How does a protein grip a surface where charged side chains, which are costly to pull out of water, lie right beside greasy ones? That is the problem posed by this site on a thioesterase domain-containing protein, and the binder facing it is a nanobody. All structures and outcomes here are model predictions, so experiments might show something different.

The target sequence is: MKDFHFDAISAFENYEIEKMRDGHVVVTTKVVNSSLNYYGNAHGGYLFTLCDQISGLVVISLGLDGVTLQSSINYLKAGKLDDVLTIKGECVHQGRTTCVMDVDITNQEGRNVCKATFTMFVTGQRSEERRVRI

The starting nanobody is: QLQLVESGGGLVQAGGSMRLSCAASGTVTPVSMGWHRQAPGKQRELVARISNDRIRYDDSVKGRFTISRDNTKNTVYLQMNSLKVEDTAVYYCAAKALVYVDGGIELQEYWGQGTQVTVSS

Predicted starting complex, target first:
Amino acid sequence: MKDFHFDAISAFENYEIEKMRDGHVVVTTKVVNSSLNYYGNAHGGYLFTLCDQISGLVVISLGLDGVTLQSSINYLKAGKLDDVLTIKGECVHQGRTTCVMDVDITNQEGRNVCKATFTMFVTGQRSEERRVRI
Amino acid sequence: QLQLVESGGGLVQAGGSMRLSCAASGTVTPVSMGWHRQAPGKQRELVARISNDRIRYDDSVKGRFTISRDNTKNTVYLQMNSLKVEDTAVYYCAAKALVYVDGGIELQEYWGQGTQVTVSS
Repeated sequence: MKDFHFDAISAFENYEIEKMRDGHVVVTTKVVNSSLNYYGNAHGGYLFTLCDQISGLVVISLGLDGVTLQSSINYLKAGKLDDVLTIKGECVHQGRTTCVMDVDITNQEGRNVCKATFTMFVTGQRSEERRVRI
Repeated sequence: QLQLVESGGGLVQAGGSMRLSCAASGTVTPVSMGWHRQAPGKQRELVARISNDRIRYDDSVKGRFTISRDNTKNTVYLQMNSLKVEDTAVYYCAAKALVYVDGGIELQEYWGQGTQVTVSS
């Protein structure tokens, strides 16, 4: 067996916000070597982290603070080194204390890499003084 | 909320070099800055953009143009080398910033007035 070790997995080491408005967020990022699993594919945890962070940005675009309450994710196509991923998050339901987000990741060819749903628990209203965190 | 001031355009011979600068000032800090260009009779198109260490170039300028950013001055530079007549265009600085609007946070795009770059044969 070749040398085995657990590598650190990085997410959002590079990114560009393409759109953010009123419960709609689009971000692009490039798959780098530190985001790959043992098989040379984008790690499932990396893809999940992208979706979770975008769900947070969707909450922020609504002027809210929130935390992840529940999520579901399906991995549909492998992400590869140097793929440019487009992560699209959309608030599809906004209740008093919860928001439901659809999050999709597509590659540079427009193919679905994963699809997720996130339920966010609203913890408060956000002031403009707060920094946006990814 | 953001003003963009461009400098550096003008006339240059083919094969020459030119550097464009764009400084951003205002009440918000841009999350990305870049350059677009519009040749006569054509649509405005992306040339280069930099956002949080991610850099994008149009294929027609790769290897010839270099974008860089000085975050302490909110200034972006476009170094244009090996210029071709086809690079003749009005070059527009563009920036994106997160702003507080109607209780939410929105990404807004800002544009400079443009600077003419003319490459003569």

Residues are numbered sequentially along each chain, with no antibody numbering scheme. At the outset, the binder's CDR2 loop lies near target Asn14, Tyr15 and Glu16, while CDR3 reaches across Glu18, Met20 and Ile60. Each variant is made from the best design so far, called the template, and is compared with it.

Will E106L, in CDR3, let the binder engage the target more strongly?

Prediction: No, less strongly. Binder Glu106 rests against target Arg21 and forms a salt bridge with it. Leucine still touches the arginine but has no charge to pair with it. Elsewhere, target Glu18 loses its salt bridge with binder Lys96 and its contact with Leu107. The charge pair may therefore help seat the wider loop, and the template keeps its glutamate.

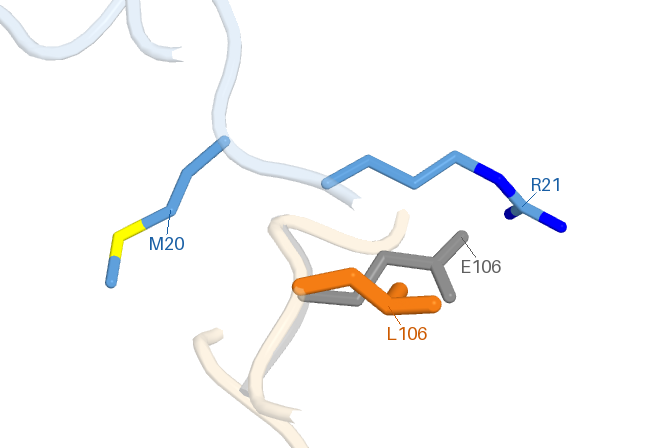
The E106L site with target Met20 and Arg21, showing the old side chain in gray, the new one in orange and target residues in blue. These views use one predicted model apiece and draw its polar contacts as dashes; some don't hold up in repeat predictions, and the text doesn't count them.

Would the K96M variant, altered in CDR3, outcompete the template for the target?

Prediction: No, plausibly it would lose by a wide margin. Binder Lys96 makes a salt bridge with target Glu18. Methionine is similarly long and flexible but neutral, and the variant cannot be placed reliably on the target. With no new contacts to inspect, we can only infer that the missing charge matters.

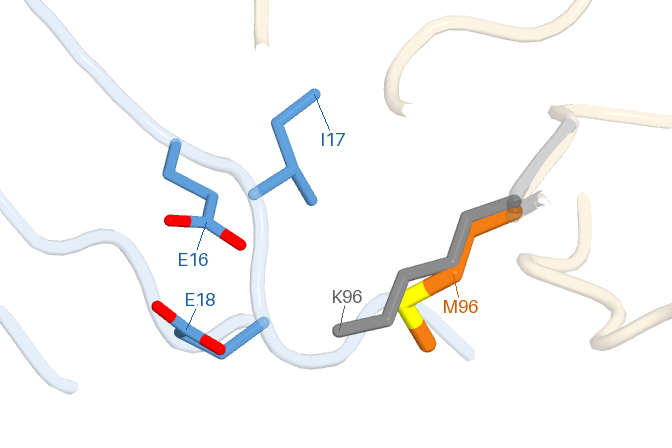
K96M laid onto the template's pose, beside target Glu16, Ile17 and Glu18.

Does S51Y, in CDR2, weaken or strengthen the association of the binder with the target?

Prediction: It does neither. Binder Ser51 lies against target Glu16. Tyrosine keeps that contact and adds a hydrogen bond to the backbone of Ile17, while binder Arg54 gains one to the backbone of target Asn14. However, binder Asn52 gives up its hydrogen bond and packing with target Tyr15. Gains and losses appear to cancel, and serine stays.

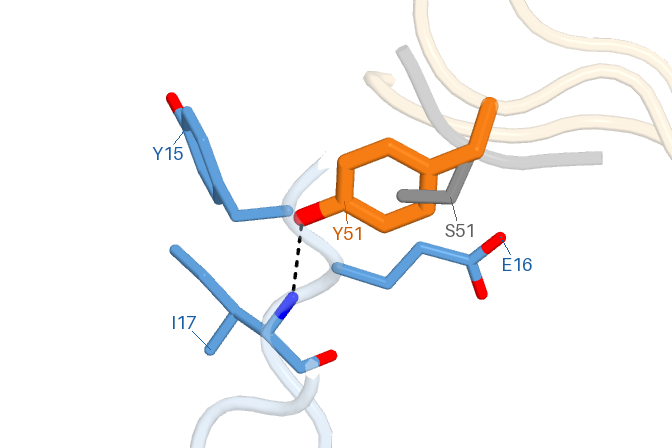
S51Y with target Tyr15, Glu16 and Ile17.

Will K96R give the binder a stronger hold on the target?

Prediction: No, the hold is about the same. Arginine preserves the salt bridge to target Glu18, adds another to Glu16 and hydrogen-bonds to the backbone of Ile17. Extra polar contacts need not bring a net gain, since each replaces interactions with water. Either positive side chain seems to serve, and the template retains lysine.

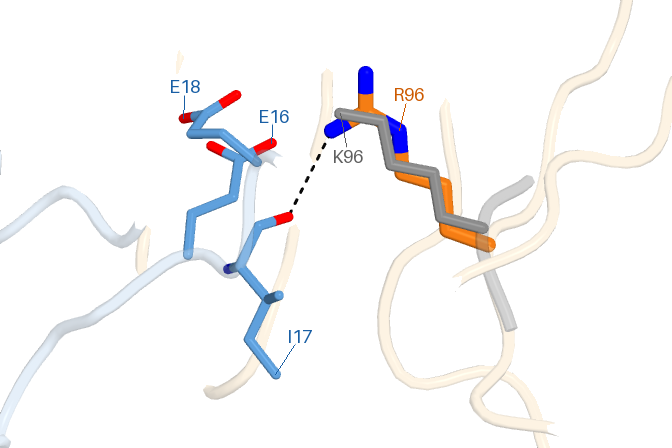
K96R with target Glu16, Ile17 and Glu18.

Would the K96F variant beat the template in a contest for the target?

Prediction: No, it would probably lose heavily. Phenylalanine cannot replace the lysine's salt bridge to target Glu18, and no trustworthy bound arrangement emerges. Methionine and phenylalanine differ in shape yet fare alike, while arginine is tolerated. That pattern points to positive charge as the requirement, and Lys96 stays.

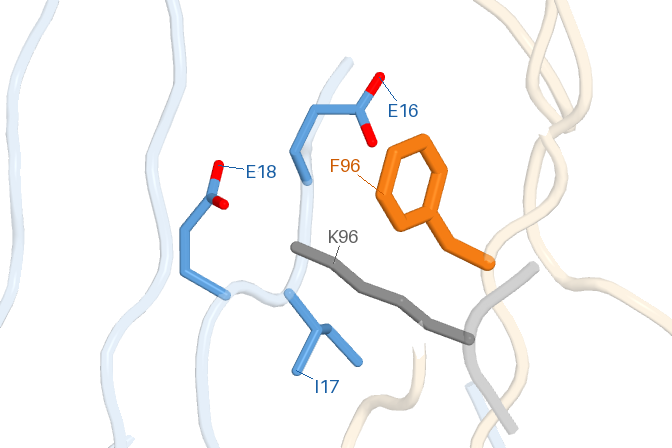
K96F with target Glu16, Ile17 and Glu18.

Does L98Y, in CDR3, loosen or tighten the association?

Prediction: It loosens it greatly. Binder Leu98 nestles against target Met20 and Val132, and tyrosine touches the same pair. The losses appear elsewhere: the salt bridges from binder Arg56 to target Glu16 and from binder Lys96 to target Glu18 disappear, as does the packing of binder Asn52 on Tyr15. Perhaps fitting the larger ring nudges the rest of the binder out of place. Leucine is retained.

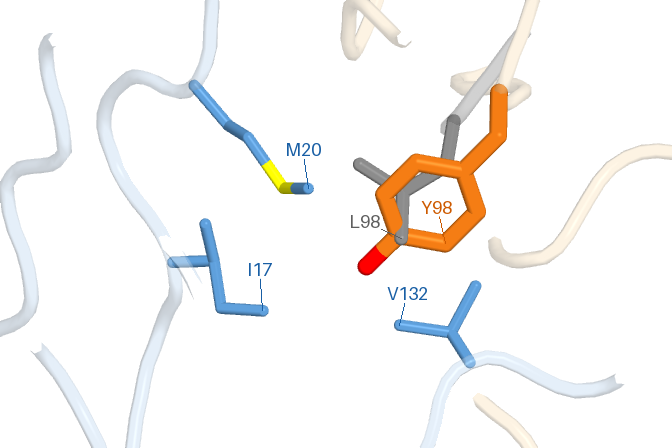
L98Y with target Ile17, Met20 and Val132.

Will L107W, also in CDR3, let the binder engage the target more strongly?

Prediction: No, far less strongly. Binder Leu107 fits against target Ile17, Glu18 and Met20, and its backbone hydrogen-bonds to that of Met20. With tryptophan, the binder's placement becomes uncertain. A likely reason is that backbones this close leave little room for a bulky indole, and the mutation is dropped.

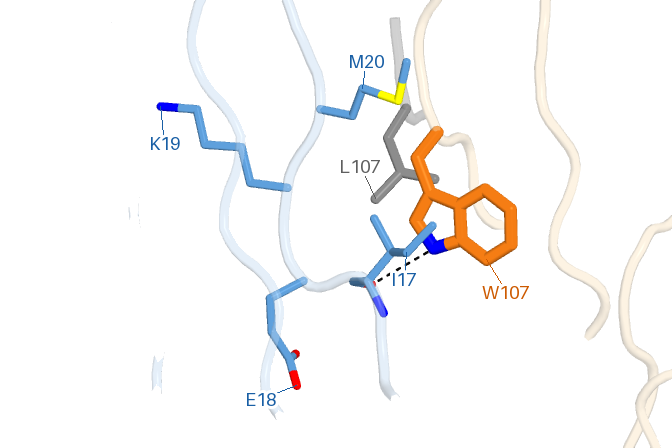
L107W with target Ile17, Glu18, Lys19 and Met20.

Would the I105H variant, altered in CDR3, outcompete the template?

Prediction: Plausibly not; they look evenly matched. Binder Ile105 contacts target Met20 and Ile60 and shares a backbone hydrogen bond with Ser61. Histidine moves that bond to Ile60, lies against Ile60, Arg126 and Val132, and hydrogen-bonds to the backbone of Arg130. Binder Gly103 also gains a backbone bond with target Gly63. One set of contacts seems to be traded for another of similar worth, so the template is unchanged.

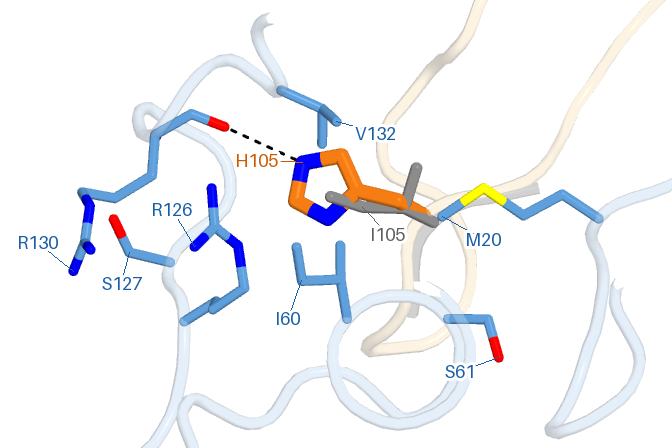
I105H with target Met20, Ile60, Ser61, Arg126, Arg130 and Val132.

Does I105V weaken or strengthen the association with the target?

Prediction: It strengthens it. Valine is branched like isoleucine but one carbon smaller. It keeps the contacts with target Met20 and Ile60 and the backbone bond to Ser61, and it now meets Val132 as well. Binder Tyr100 also comes to rest against target Arg126. The smaller side chain may let the loop settle more snugly, and I105V joins the template.

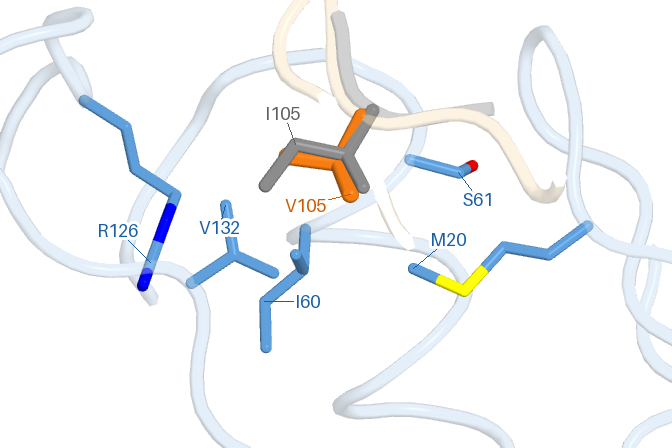
I105V with target Met20, Ile60, Ser61, Arg126 and Val132.

Will G104I, next door in CDR3, make the binder hold on more strongly?

Prediction: No, much less strongly. Binder Gly104 only grazes the target from Ile60 to Gly63, and isoleucine finds no substantial contact there either. Meanwhile, binder Val105 loses its backbone bond to target Ser61, and binder Tyr100 leaves Arg126. Isoleucine branches right beside the backbone, which may distort this stretch of the loop. The mutation is not carried forward.

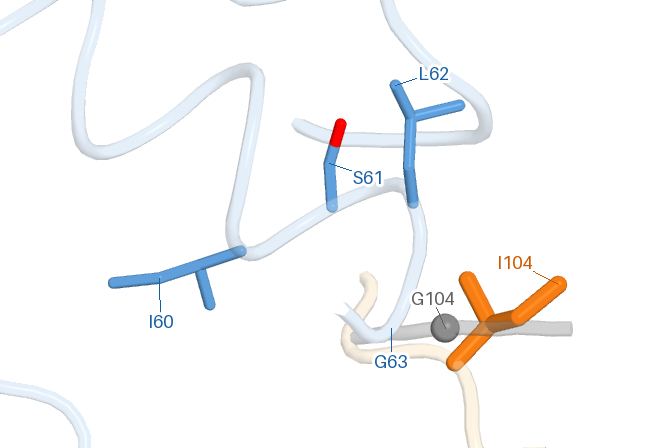
G104I with target Ile60, Ser61, Leu62 and Gly63.

Would the Y100Q variant, changed in CDR3, win the target away from the template?

Prediction: Probably not; the two look about equal. Binder Tyr100 lies along target Arg126, Ser127 and Glu128, whereas glutamine merely brushes that loop. Binder Arg54 also gains contact with target Tyr15 and loses a hydrogen bond to the backbone of Thr28. The ring's contacts apparently contribute little overall, though tyrosine remains in the template.

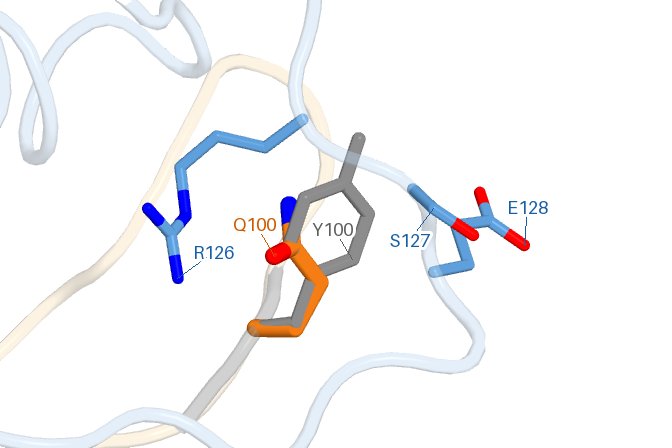
Y100Q with target Arg126, Ser127 and Glu128.

Does R54Y, in CDR2, weaken or strengthen the association?

Prediction: It strengthens it. Binder Arg54 touches target Asn14 and Thr28 and hydrogen-bonds to the latter. Tyrosine gives up that bonding but spreads across Asn14, Tyr15, Glu16, Thr28 and Thr29. Target Glu16 loses its salt bridge with binder Arg56, gaining one with Lys96 and a hydrogen bond from Ser32. Lys96 also reaches the backbone of target Ile17. A flat ring plausibly suits this surface, and the rearranged polar contacts may help. The template now carries R54Y and I105V.

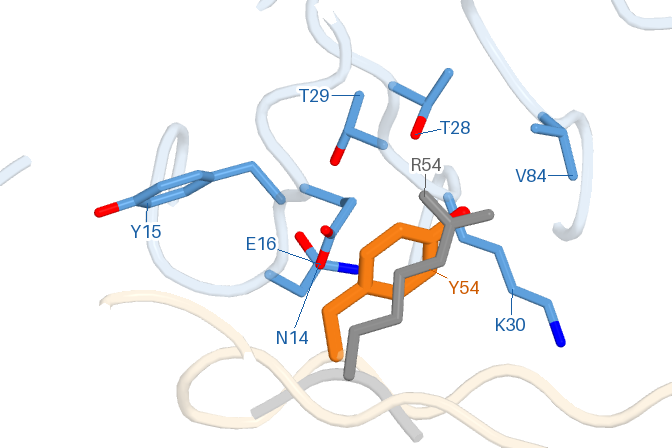
R54Y with target Asn14, Tyr15, Glu16, Thr28 and Thr29.

Will V105E let the binder engage the target more strongly?

Prediction: No, less strongly. Like valine, glutamate touches target Met20 and Ile60, though its backbone bond goes to Ile60 instead of Ser61. It adds salt bridges to Arg126 and Arg131, and binder Leu98 and Tyr100 gain hydrogen bonds to that same target loop, while Leu98 parts from Ile17. These contacts alone do not explain the decline. One possibility is that holding a carboxylate beside nonpolar residues costs more than the salt bridges repay. Valine stays.

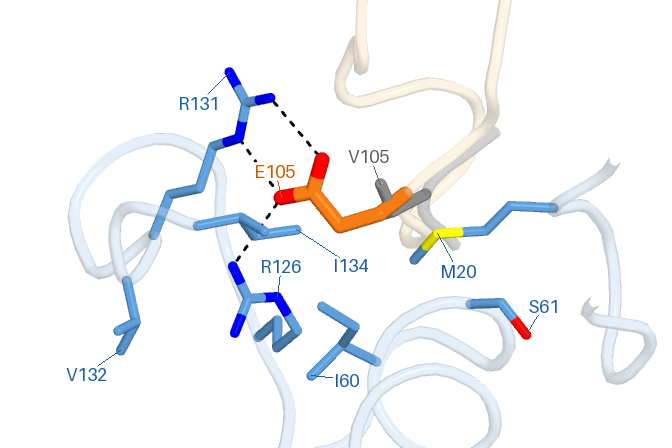
V105E with target Met20, Ile60, Ser61, Arg126 and Arg131.

Would the L98K variant outcompete the template for the target?

Prediction: No, plausibly it would fall far behind. In this template, binder Leu98 sits against target Ile17 and Met20, and the lysine variant has no dependable placement. Its charge would presumably land among hydrophobic side chains. Taken with the tyrosine result, this suggests a preference for a moderately sized nonpolar residue, and leucine remains.

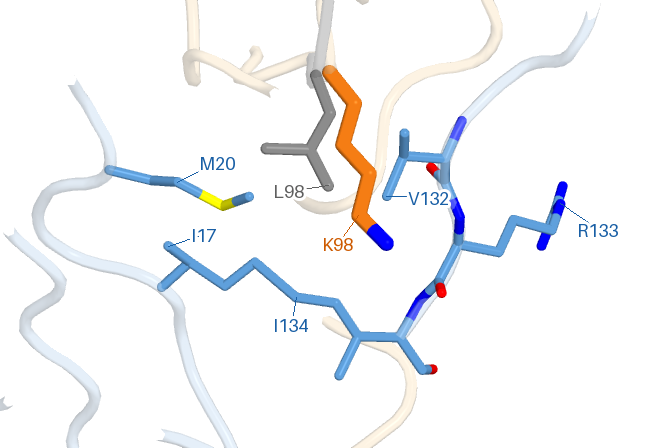
L98K laid onto the template's pose, beside target Ile17, Met20, Val132, Arg133 and Ile134.

Does G104L weaken or strengthen the binder's association with the target?

Prediction: It strengthens it. Where glycine only skims the surface, leucine settles against target Leu62. The binder shifts its pose, gaining backbone hydrogen bonds from its Asp53 to target Glu13 and from its Gly103 to target Glu128, while Leu98 loses contact with Ile17. Leucine branches one carbon farther from the backbone than isoleucine does, which may explain their opposite outcomes. The comparison is imperfect, however, because only the leucine variant also carries R54Y. G104L enters the template.

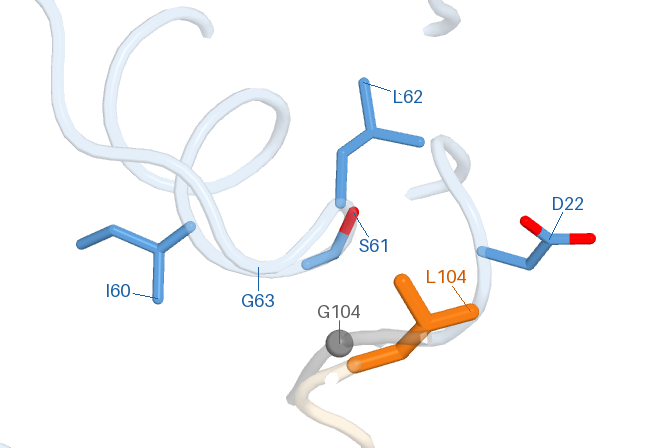
G104L with target Asp22, Ile60, Ser61, Leu62 and Gly63.

The best design overall combines R54Y, G104L and I105V. It is predicted to bind far better than the starting nanobody, and its interface is modelled with confidence.

Its sequence is: QLQLVESGGGLVQAGGSMRLSCAASGTVTPVSMGWHRQAPGKQRELVARISNDYIRYDDSVKGRFTISRDNTKNTVYLQMNSLKVEDTAVYYCAAKALVYVDGLVELQEYWGQGTQVTVSS

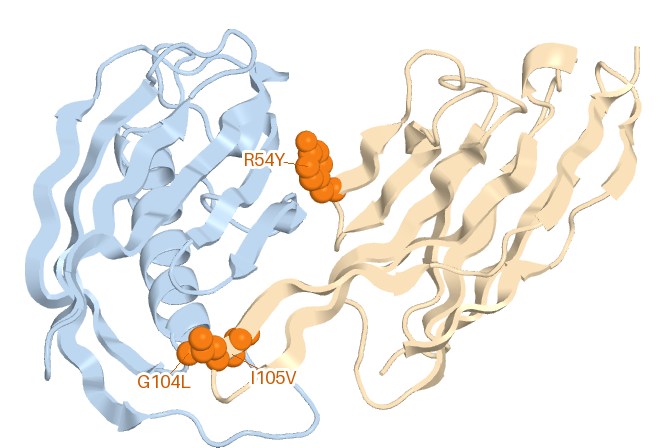
The whole final complex, with the target in pale blue, the binder in pale orange and the side chains changed by R54Y, G104L and I105V as orange spheres.

What, then, does this target want from a binder? The predictions favor a positive side chain, lysine or arginine, at binder position 96 facing target Glu16 and Glu18, and a glutamate at 106 facing target Arg21. In CDR2, they prefer tyrosine to arginine at 54, lying across target Asn14 to Glu16. Binder positions 51 and 100 look more forgiving, though each is tested with only one substitution.

Around target Met20, Ile60 and Val132, the predictions favor modest aliphatic side chains: leucine at binder positions 98 and 107 and valine at 105, with the backbone bonds to target Met20 and Ser61 intact. A leucine at binder position 104 extends that nonpolar contact to target Leu62. The changes they advise against are removing the charge at 96 or 106, placing large rings at 98 or 107, and introducing lysine at 98, glutamate at 105 or isoleucine at 104.